Side-chain swaps in a minibinder against an Ostreococcus repeat protein

A tryptophan, with its broad indole ring, stood out among the helices that made up this site, alongside a phenylalanine and many charged side chains. The target was the pentacotripeptide-repeat region of a PRORP domain-containing protein from Ostreococcus, and the binder was a 64-residue minibinder. All structures and changes in binding described here were computed, and none was measured.

Target sequence: MASSEEMRILKDTTTKLRECAKRGAAATAVDLLVGLGREGVTPDAFAATACISACVNGKNMELAQKVYDEIFEKEVCAPDEVAVAELAKGYLNMDPPGWGRAMQLVNGAREKHDIALTSVTYNVLLNCCSASNDLLRAEEIVDRMVDEDVVADMWTLKAVEKRRAIRAYVKKQLLV

Starting binder: MKLTEEDFKVIDRIYDKLEILKKSGDEEARELYDELRKLYYYFMSQGYSDGLKEIDKELDKLLK

This is the structural model for those sequences.
């Protein structure tokens, strides 16, 4: 499908996008992603997610959502759980936290794209709840994991290790 | 908590190795690619440098 030259351009751009994500350089990241389209190169999930991450880390959730909409909702490439997790993390790290938007995104992943979320996404959300010391929201996330038969892993416990009440609820509901 | 410049070198190596694994076309390789890509993302998002080093080592074994 993609030529050797297209794969090289995609790799080089994705490396630059990761640098943008590190710095939170949202506008530069979007310019790089748009530049792929001008070269006739279809972005993949790595490139799109790196761009979203640059926007999230740069505290620009409007731009992060636009990238998600243009790439994944319009099916420029197949949507995946990683992009969902990164965007949801961005919403939960807002001040005040965008819980409603994060949950709308999580629900839409299953309803619109038939994406079965795993511990990867839920560990990210639990980490956000742990950081904000939000027991009630953490309990809601754990209850979703139970309802969806999502198996907790060692990273689930690590995500909440500093919050005794949240950790206890995770152990009670998801571990023996 | 924060990833270092050395960690980003590991991140770049993992990306290259994941692309090689993806290109193999093998069904087993594709399943492993999907799982490792998710862990790669998670460890980057949380700053877990030890986890990234583990993925790097695992990919070396898979690509031998």
């Amino acid at each position: 499908m993609a030529s050797s030259e297209e794969m090289r351009i995609l790799k080089d751009t994705t490396t630059k996008l990761r640098e943008c994500a590190k710095r939170g350089a949202a506008a530069t990241a979007v310019d790089l992603l748009v530049g792929l389209g001008r070269e006739g190169v279809t972005p993949d999930a790595f490139a799109a997610t790196a761009c979203i991450s640059a926007c999230v880390n740069g505290k620009n959730m409007e731009l992060a959502q636009k990238v998600y909409d243009e790439i994944f909702e319009k099916e420029v490439c197949a949507p995946d759980e990683v992009a969902v997790a990164e965007l949801a993390k961005g919403y939960l790290n807002m001040d005040p936290p965008g819980w409603g938007r994060a949950m709308q995104l999580v629900n839409g992943a299953r309803e619109k794209h038939d994406i079965a979320l795993t511990s990867v996404t839920y560990n990210v959300l639990l980490n956000c709840c742990s950081a904000s010391n939000d027991l009630l929201r953490a309990e809601e996330i754990v209850d979703r994991m139970v309802d969806e038969d999502v198996v907790a892993d060692m990273w689930t416990l690590k995500a909440v290790e500093k919050r005794r009440a949240i950790r206890a609820y995770v152990k009670k509901q998801l571990l023996v | 908590m924060k990833l270092t410049e050395e960690d980003f070198k590991v991140i770049d190596r993992i990306y290259d190795k994941l692309e090689i694994l993806k290109k193999s076309g093998d069904e087993e390789a594709r399943e492993l690619y999907d799982e490792l890509r998710k862990l790669y993302y998670y460890f980057m998002s949380q700053g877990y440098s030890d986890g990234l080093k583990e993925i790097d080592k695992e990919l070396d074994k898979l690509l031998k």

In the starting model, the binder's first helix lay along target Lys11, Arg18 and Lys22. Its second ran past target Val82 toward Trp155, and both helices touched target Phe46. Each variant was built on the best design so far, the incumbent, and compared with it.

The first swap was isoleucine 11 to alanine, where the binder's first helix only grazed target Arg18. With this swap, the predicted affinity for the target rose. Alanine grazed Arg18 too, so the contacts did not explain the gain, although alanine's strong preference for helices may have helped. This variant became the incumbent.

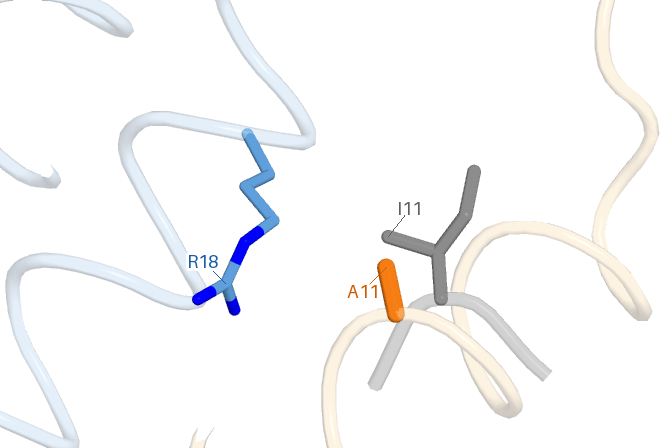
Isoleucine 11 to alanine beside target Arg18, with the old side chain in gray, the new one in orange and target residues in blue. Dashes in these pictures mark polar contacts in a single prediction; the discussion ignores those that don't recur across predictions.

Tyrosine 42 to glutamate changed a second-helix residue that rested against target Asn123, Val124 and Trp155. The variant's modelled grip on the target loosened greatly, and the swap was dropped. No reliable bound arrangement emerged. A charged carboxylate was probably a poor substitute for a ring against valine and tryptophan.

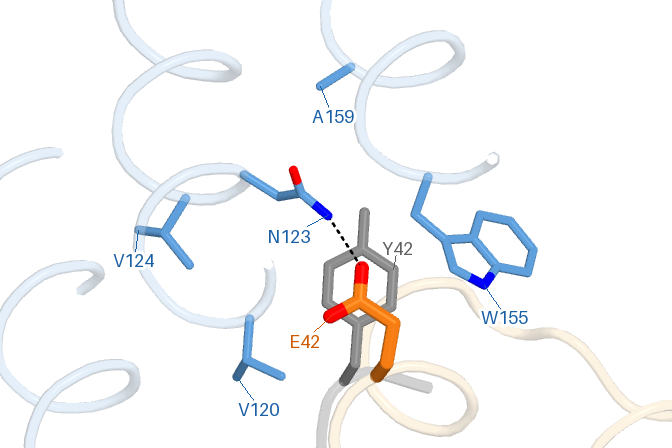
Tyrosine 42 to glutamate, with target Asn123, Val124 and Trp155.

Lysine 23 to tyrosine altered a first-helix position that had no lasting contact with the target. This variant was predicted to bind worse and was set aside. The new ring reached target Met7, binder Lys22 formed a salt bridge with target Asp44, and binder Glu19 no longer sat close to that like charge. These changes all looked favorable and left the loss unexplained.

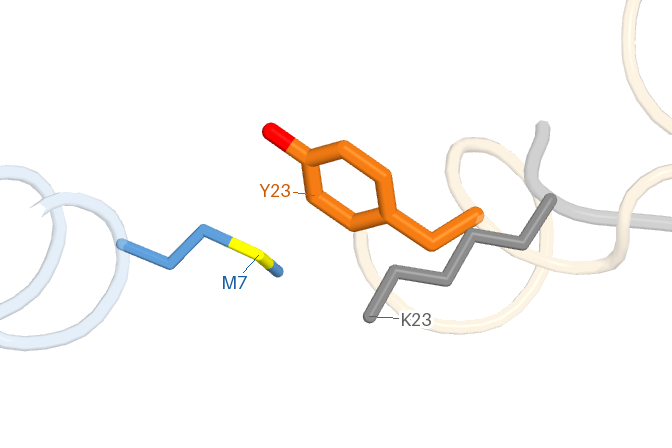
Lysine 23 to tyrosine, with target Met7.

Lysine 22 to arginine was paired with arginine 37 to tyrosine. Binder Lys22 had no steady partner, whereas Arg37, on the second helix, lay against target Ala45, Phe46 and Val82, hydrogen-bonded to Thr49 and formed a salt bridge with Asp80. The modelled interface after these swaps was plausibly far less stable, and neither was kept. Arg22 only brushed target Asp44, Tyr37 retained just Phe46 and Val82, and binder Tyr15 lost touch with target Lys11. This variant alone could not show which swap was responsible.

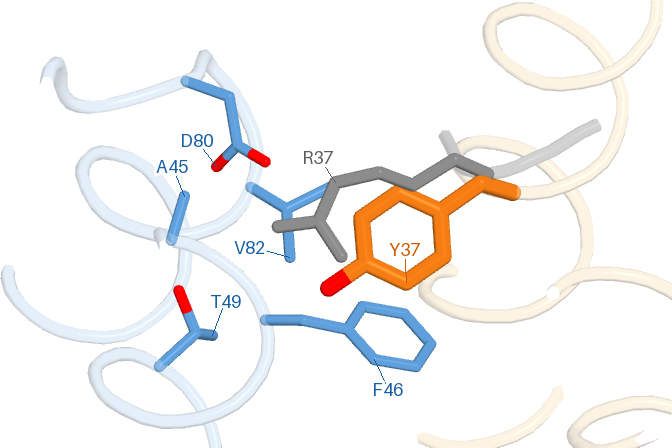
Arginine 37 to tyrosine, with target Phe46, Thr49, Asp80 and Val82.

Tyrosine 33 to phenylalanine was then combined with arginine 37 to tyrosine. Both original side chains sat on the second helix and touched target Phe46, with Arg37 also bridging to Asp80. Had the pair been adopted, the target would have been held far more weakly, by prediction. Both new rings still met Phe46, but the salt bridge was gone, binder Tyr40 left Phe46, and binder Tyr15 left target Lys11. Losses on both helices suggested a shift in how the binder sat.

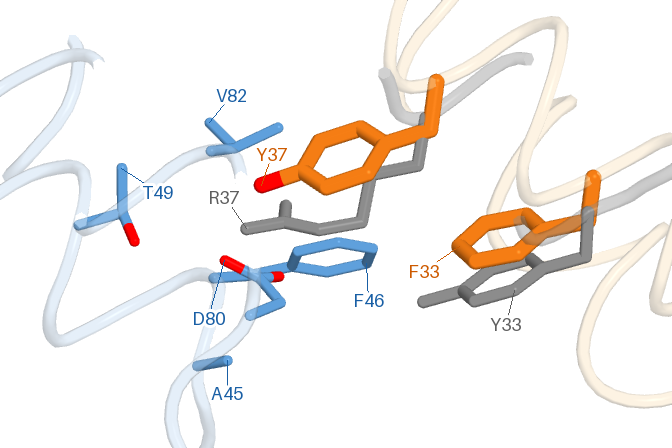
Tyrosine 33 to phenylalanine and arginine 37 to tyrosine, with target Phe46, Asp80 and Val82.

Arginine 37 to valine came with tyrosine 42 to phenylalanine, changing the binder's contacts both around target Phe46 and Asp80 and around Val124 and Trp155. From what the model said, the pair likely diminished binding severely, and it was discarded. The binder could not be placed with confidence. Valine may have been too short to cover the arginine's patch, but the missing hydroxyl at position 42 could also have mattered.

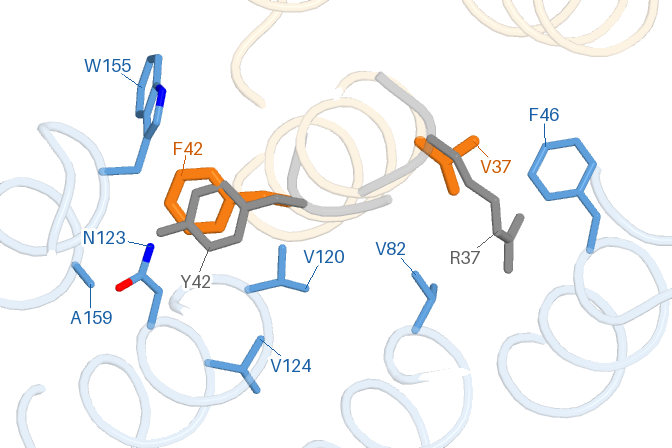
Arginine 37 to valine and tyrosine 42 to phenylalanine, with target Phe46, Val82, Val124 and Trp155.

The next variant joined aspartate 12 to glutamate with phenylalanine 43 to methionine. Binder Asp12 hydrogen-bonded to target Thr15 and paired with Arg18, while binder Phe43 leaned on target Trp155. With these swaps, the predicted affinity stayed about where it was, and the incumbent remained. Glu12 preserved both polar links and added packing against Thr15, and Met43 still lay on Trp155. Keeping a negative charge at one position and a sizeable nonpolar group at the other apparently sufficed.

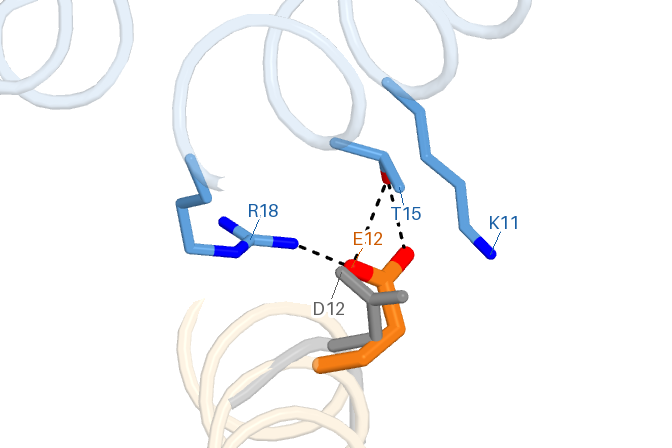
Aspartate 12 to glutamate, with target Lys11, Thr15 and Arg18.

Alanine 11 to glutamine was tried with tyrosine 15 to tryptophan. The alanine skimmed target Arg18, and the tyrosine, midway along the first helix, nestled against target Lys11, Thr14 and Phe46 and hydrogen-bonded to Asp44. The computed grip loosened sharply, and both swaps were dropped. The model found no dependable placement. Both replacements were larger, so crowding was a possible cause, though neither could be singled out.

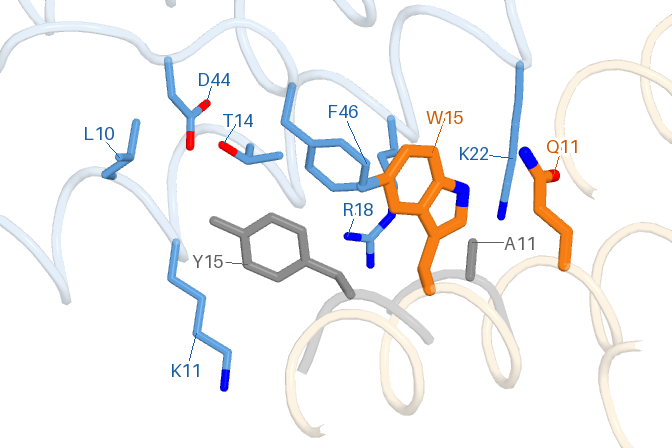
Alanine 11 to glutamine and tyrosine 15 to tryptophan, with target Lys11, Thr14, Arg18 and Phe46.

Arginine 37 to tyrosine was then made alone, replacing the side chain that spanned target Ala45, Phe46, Thr49, Asp80 and Val82. This variant was predicted to bind about as well as the incumbent, which stayed. The ring covered Phe46 and Val82, and a hydrogen bond to Asp80 took the place of the salt bridge, so a positive charge seemed dispensable here. The earlier large losses therefore pointed to Arg22 and Phe33, at least in combination with Tyr37, since that hydrogen bond was absent from both double variants.

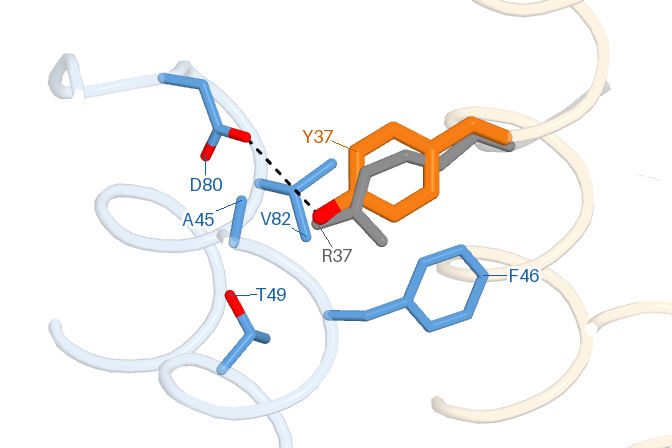
Arginine 37 to tyrosine, with target Ala45, Phe46, Thr49, Asp80 and Val82.

Arginine 37 to asparagine accompanied tyrosine 41 to alanine. One helical turn beyond the arginine's contacts with target Phe46 and Asp80, Tyr41 lay across target Val82, Ala85, Glu86 and Val120, hydrogen-bonding to the side chain and backbone of Glu86. The predicted interface was plausibly much less stable, and the variant was set aside. It had no well-defined bound position. Shortening both residues probably stripped away much of the second helix's contact surface.

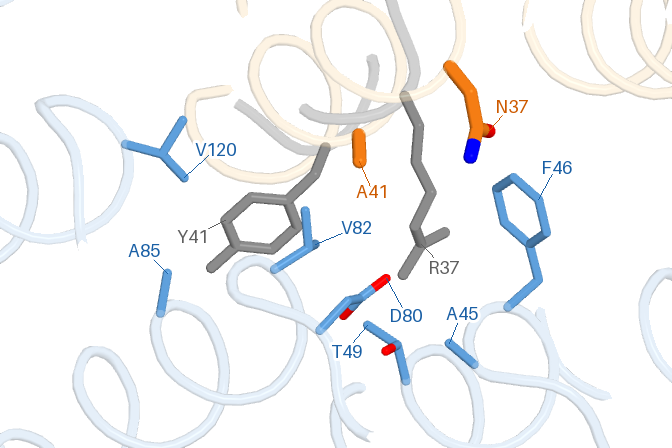
Arginine 37 to asparagine and tyrosine 41 to alanine, with target Phe46, Asp80, Val82 and Ala85.

Aspartate 16 to glutamate was made with tyrosine 48 to asparagine. Binder Asp16 formed a salt bridge with target Lys11, and Tyr48, in the loop after the second helix, rested on target Trp155 and Lys158. Adopting these swaps was expected to leave the target held far more weakly, and they were not kept. The model could not settle on a complex. Because glutamate conserved the charge, the lost ring was the likelier cause, but it was not tested separately.

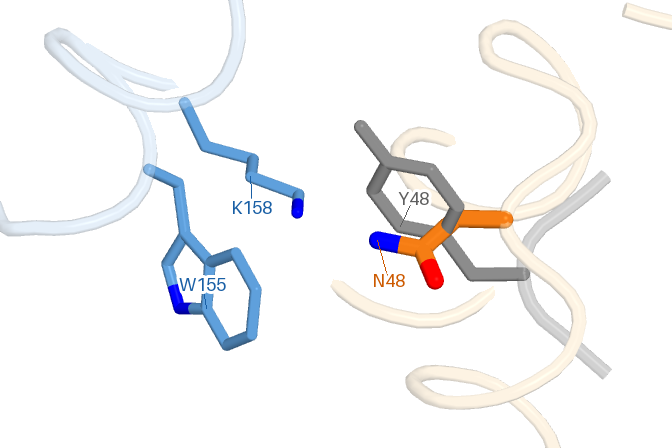
Tyrosine 48 to asparagine, with target Trp155 and Lys158.

Aspartate 16 to arginine and tyrosine 42 to arginine replaced the binder's partner for target Lys11 and its ring against target Asn123, Val124 and Trp155. According to the model, they likely diminished binding greatly, and the incumbent stood. No trustworthy placement was obtained. Arg16 would have faced a like charge, and Arg42 would have brought charge to a largely nonpolar patch, so either could have done the damage.

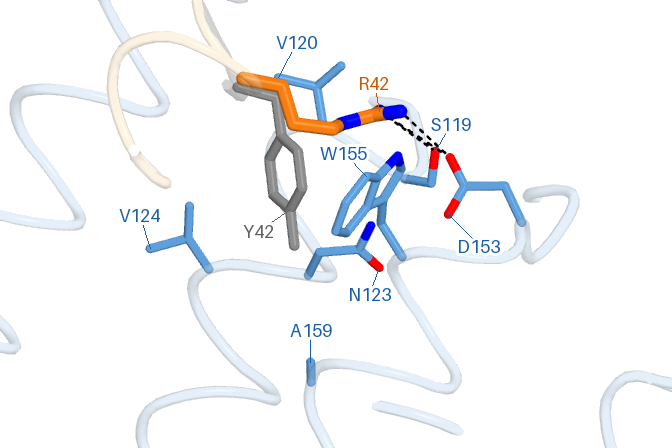
Tyrosine 42 to arginine, with target Asn123, Val124, Asp153 and Trp155.

Tyrosine 15 to tryptophan returned alongside tyrosine 41 to histidine. The former tyrosine touched target Lys11, Thr14, Asp44 and Phe46, and the latter spanned target Val82, Ala85, Glu86 and Val120. With both swaps, the predicted affinity fell steeply, and the variant was discarded. The binding geometry was left uncertain. Tryptophan may again have been too bulky, or histidine too short to reproduce the bonds to Glu86.

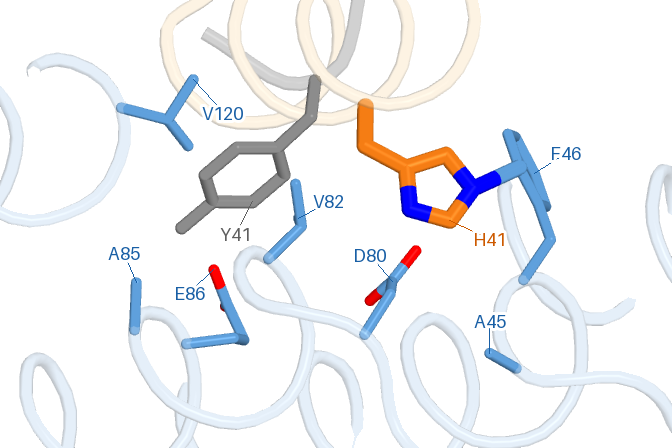
Tyrosine 41 to histidine, with target Val82, Ala85, Glu86 and Val120.

Tyrosine 41 to aspartate and tyrosine 42 to arginine changed neighboring binder rings that together stretched from target Val82 and Glu86 to Trp155. The modelled grip loosened drastically, and neither swap went forward. No convincing complex formed in the prediction. Both rings' packing was presumably lost, and Asp41 may also have been repelled by target Glu86.

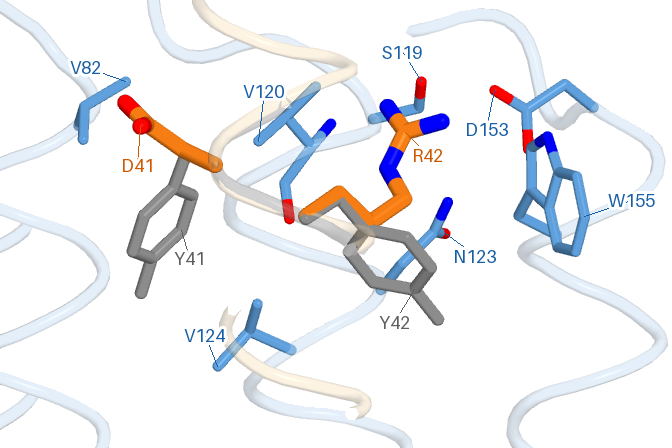
Tyrosine 41 to aspartate and tyrosine 42 to arginine, laid onto the earlier design's pose, with target Val82, Val124 and Trp155.

Tyrosine 15 to threonine was a single swap at the binder's contact with target Lys11, Thr14, Asp44 and Phe46. The variant was predicted to bind worse and was dropped. The threonine reached only Phe46, which suggested that this position needed a longer side chain to cover the facing target helix as well.

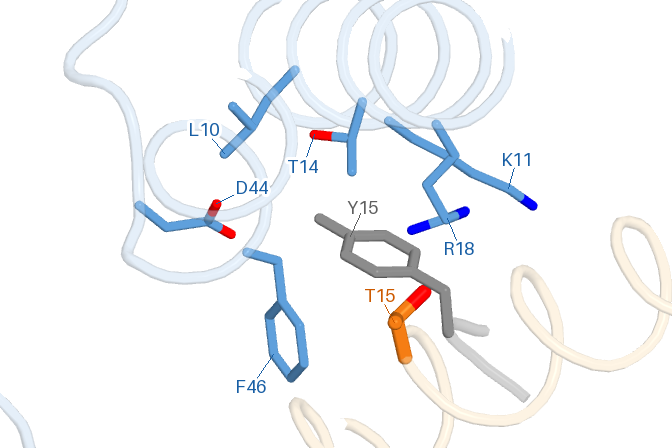
Tyrosine 15 to threonine, with target Lys11, Thr14, Asp44 and Phe46.

Threonine 4 to aspartate, in a binder loop with no regular target contact, was paired with alanine 11 to isoleucine, at the glancing contact with target Arg18. The computed interface was plausibly less stable, and the incumbent remained. Asp4 found no steady partner and Ile11 merely brushed Arg18, so the contacts offered no explanation. The result agreed with the earlier preference for alanine, though Asp4 may have contributed.

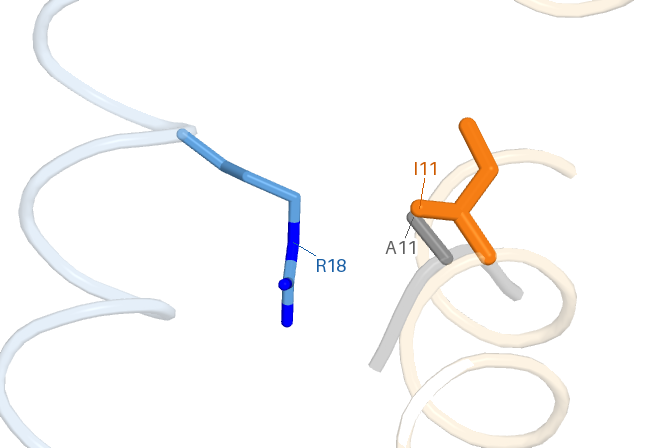
Alanine 11 to isoleucine, with target Arg18.

Tyrosine 15 to phenylalanine was combined with lysine 23 to tyrosine. Binder Tyr15 lay against target Lys11, Thr14 and Phe46 and hydrogen-bonded to Asp44, while binder Lys23 had no steady contact. With the pair adopted, the target was expected to be held more tightly, and this variant became the incumbent. Phe15 gave up the hydrogen bond but extended its packing to target Thr15 and Arg18, and Tyr23 met target Met7. The backbone of binder Ala11 bonded to Arg18, binder Glu19 met target Lys11, and binder Lys22 paired with Asp44, while Tyr41 lost target Val120. Since Tyr23 alone had lowered predicted binding, Phe15 made the difference in this background, perhaps because the ring settled more closely without its hydroxyl. Whether Tyr23 helped it was not established.

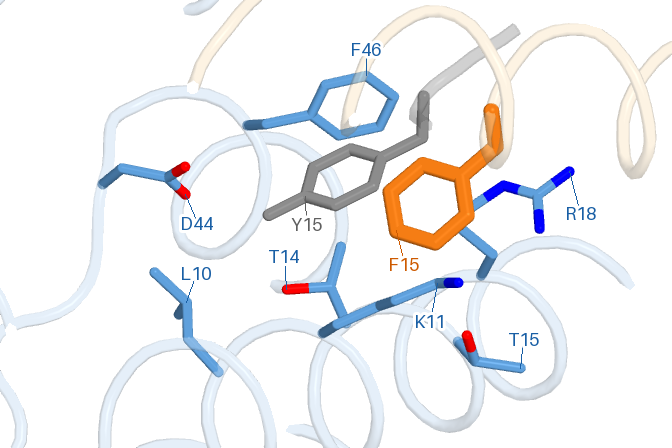
Tyrosine 15 to phenylalanine, with target Lys11, Thr14, Thr15, Arg18 and Phe46.

Phenylalanine 43 to lysine changed a second-helix ring that leaned on target Trp155. From what the model said, the swap likely diminished binding severely, and it was not kept. The binder no longer had a credible bound position. Methionine had been tolerated here alongside Glu12, so the charge probably mattered more than the loss of aromaticity.

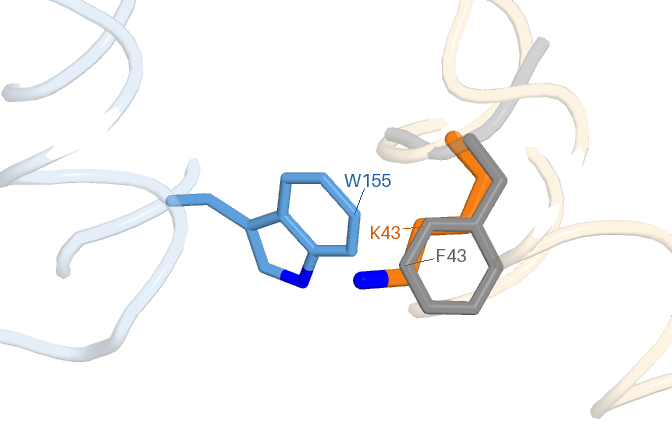
Phenylalanine 43 to lysine, with target Trp155.

The best design overall carried isoleucine 11 to alanine, tyrosine 15 to phenylalanine and lysine 23 to tyrosine. It was predicted to bind far better than the starting design, with a confidently modelled interface.

Final binder: MKLTEEDFKVADRIFDKLEILKYSGDEEARELYDELRKLYYYFMSQGYSDGLKEIDKELDKLLK

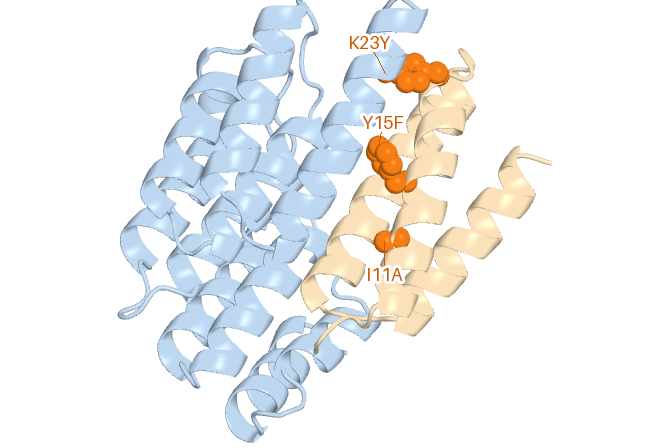
The whole final complex, with the target in pale blue, the binder in pale orange and the side chains that differ from the start as orange spheres.

The predictions favored a binder that covered both target Phe46 and target Trp155 with rings or other large side chains. Near Phe46, they favored phenylalanine at binder position 15, tested only together with Tyr23, and alanine at position 11. Position 37 accepted arginine or tyrosine, each able to lie on target Phe46 and Val82 while bonding to Asp80. Near Trp155, they favored tyrosine at 42 and a nonpolar residue at 43. They also supported keeping Tyr41 against target Glu86 and Tyr48 against Trp155, although those two were only changed in pairs. Acidic residues at binder positions 12 and 16 complemented target Arg18 and Lys11.

The clearest things to avoid, by prediction, were glutamate at 42, lysine at 43 and a side chain as short as threonine at 15. Tryptophan at 15, arginine at 42 and short residues at 37 appeared only in double variants with much weaker predicted binding, and Arg22 and Phe33 each fared poorly beside Tyr37. Added contacts alone, as with Tyr23, did not guarantee a predicted gain.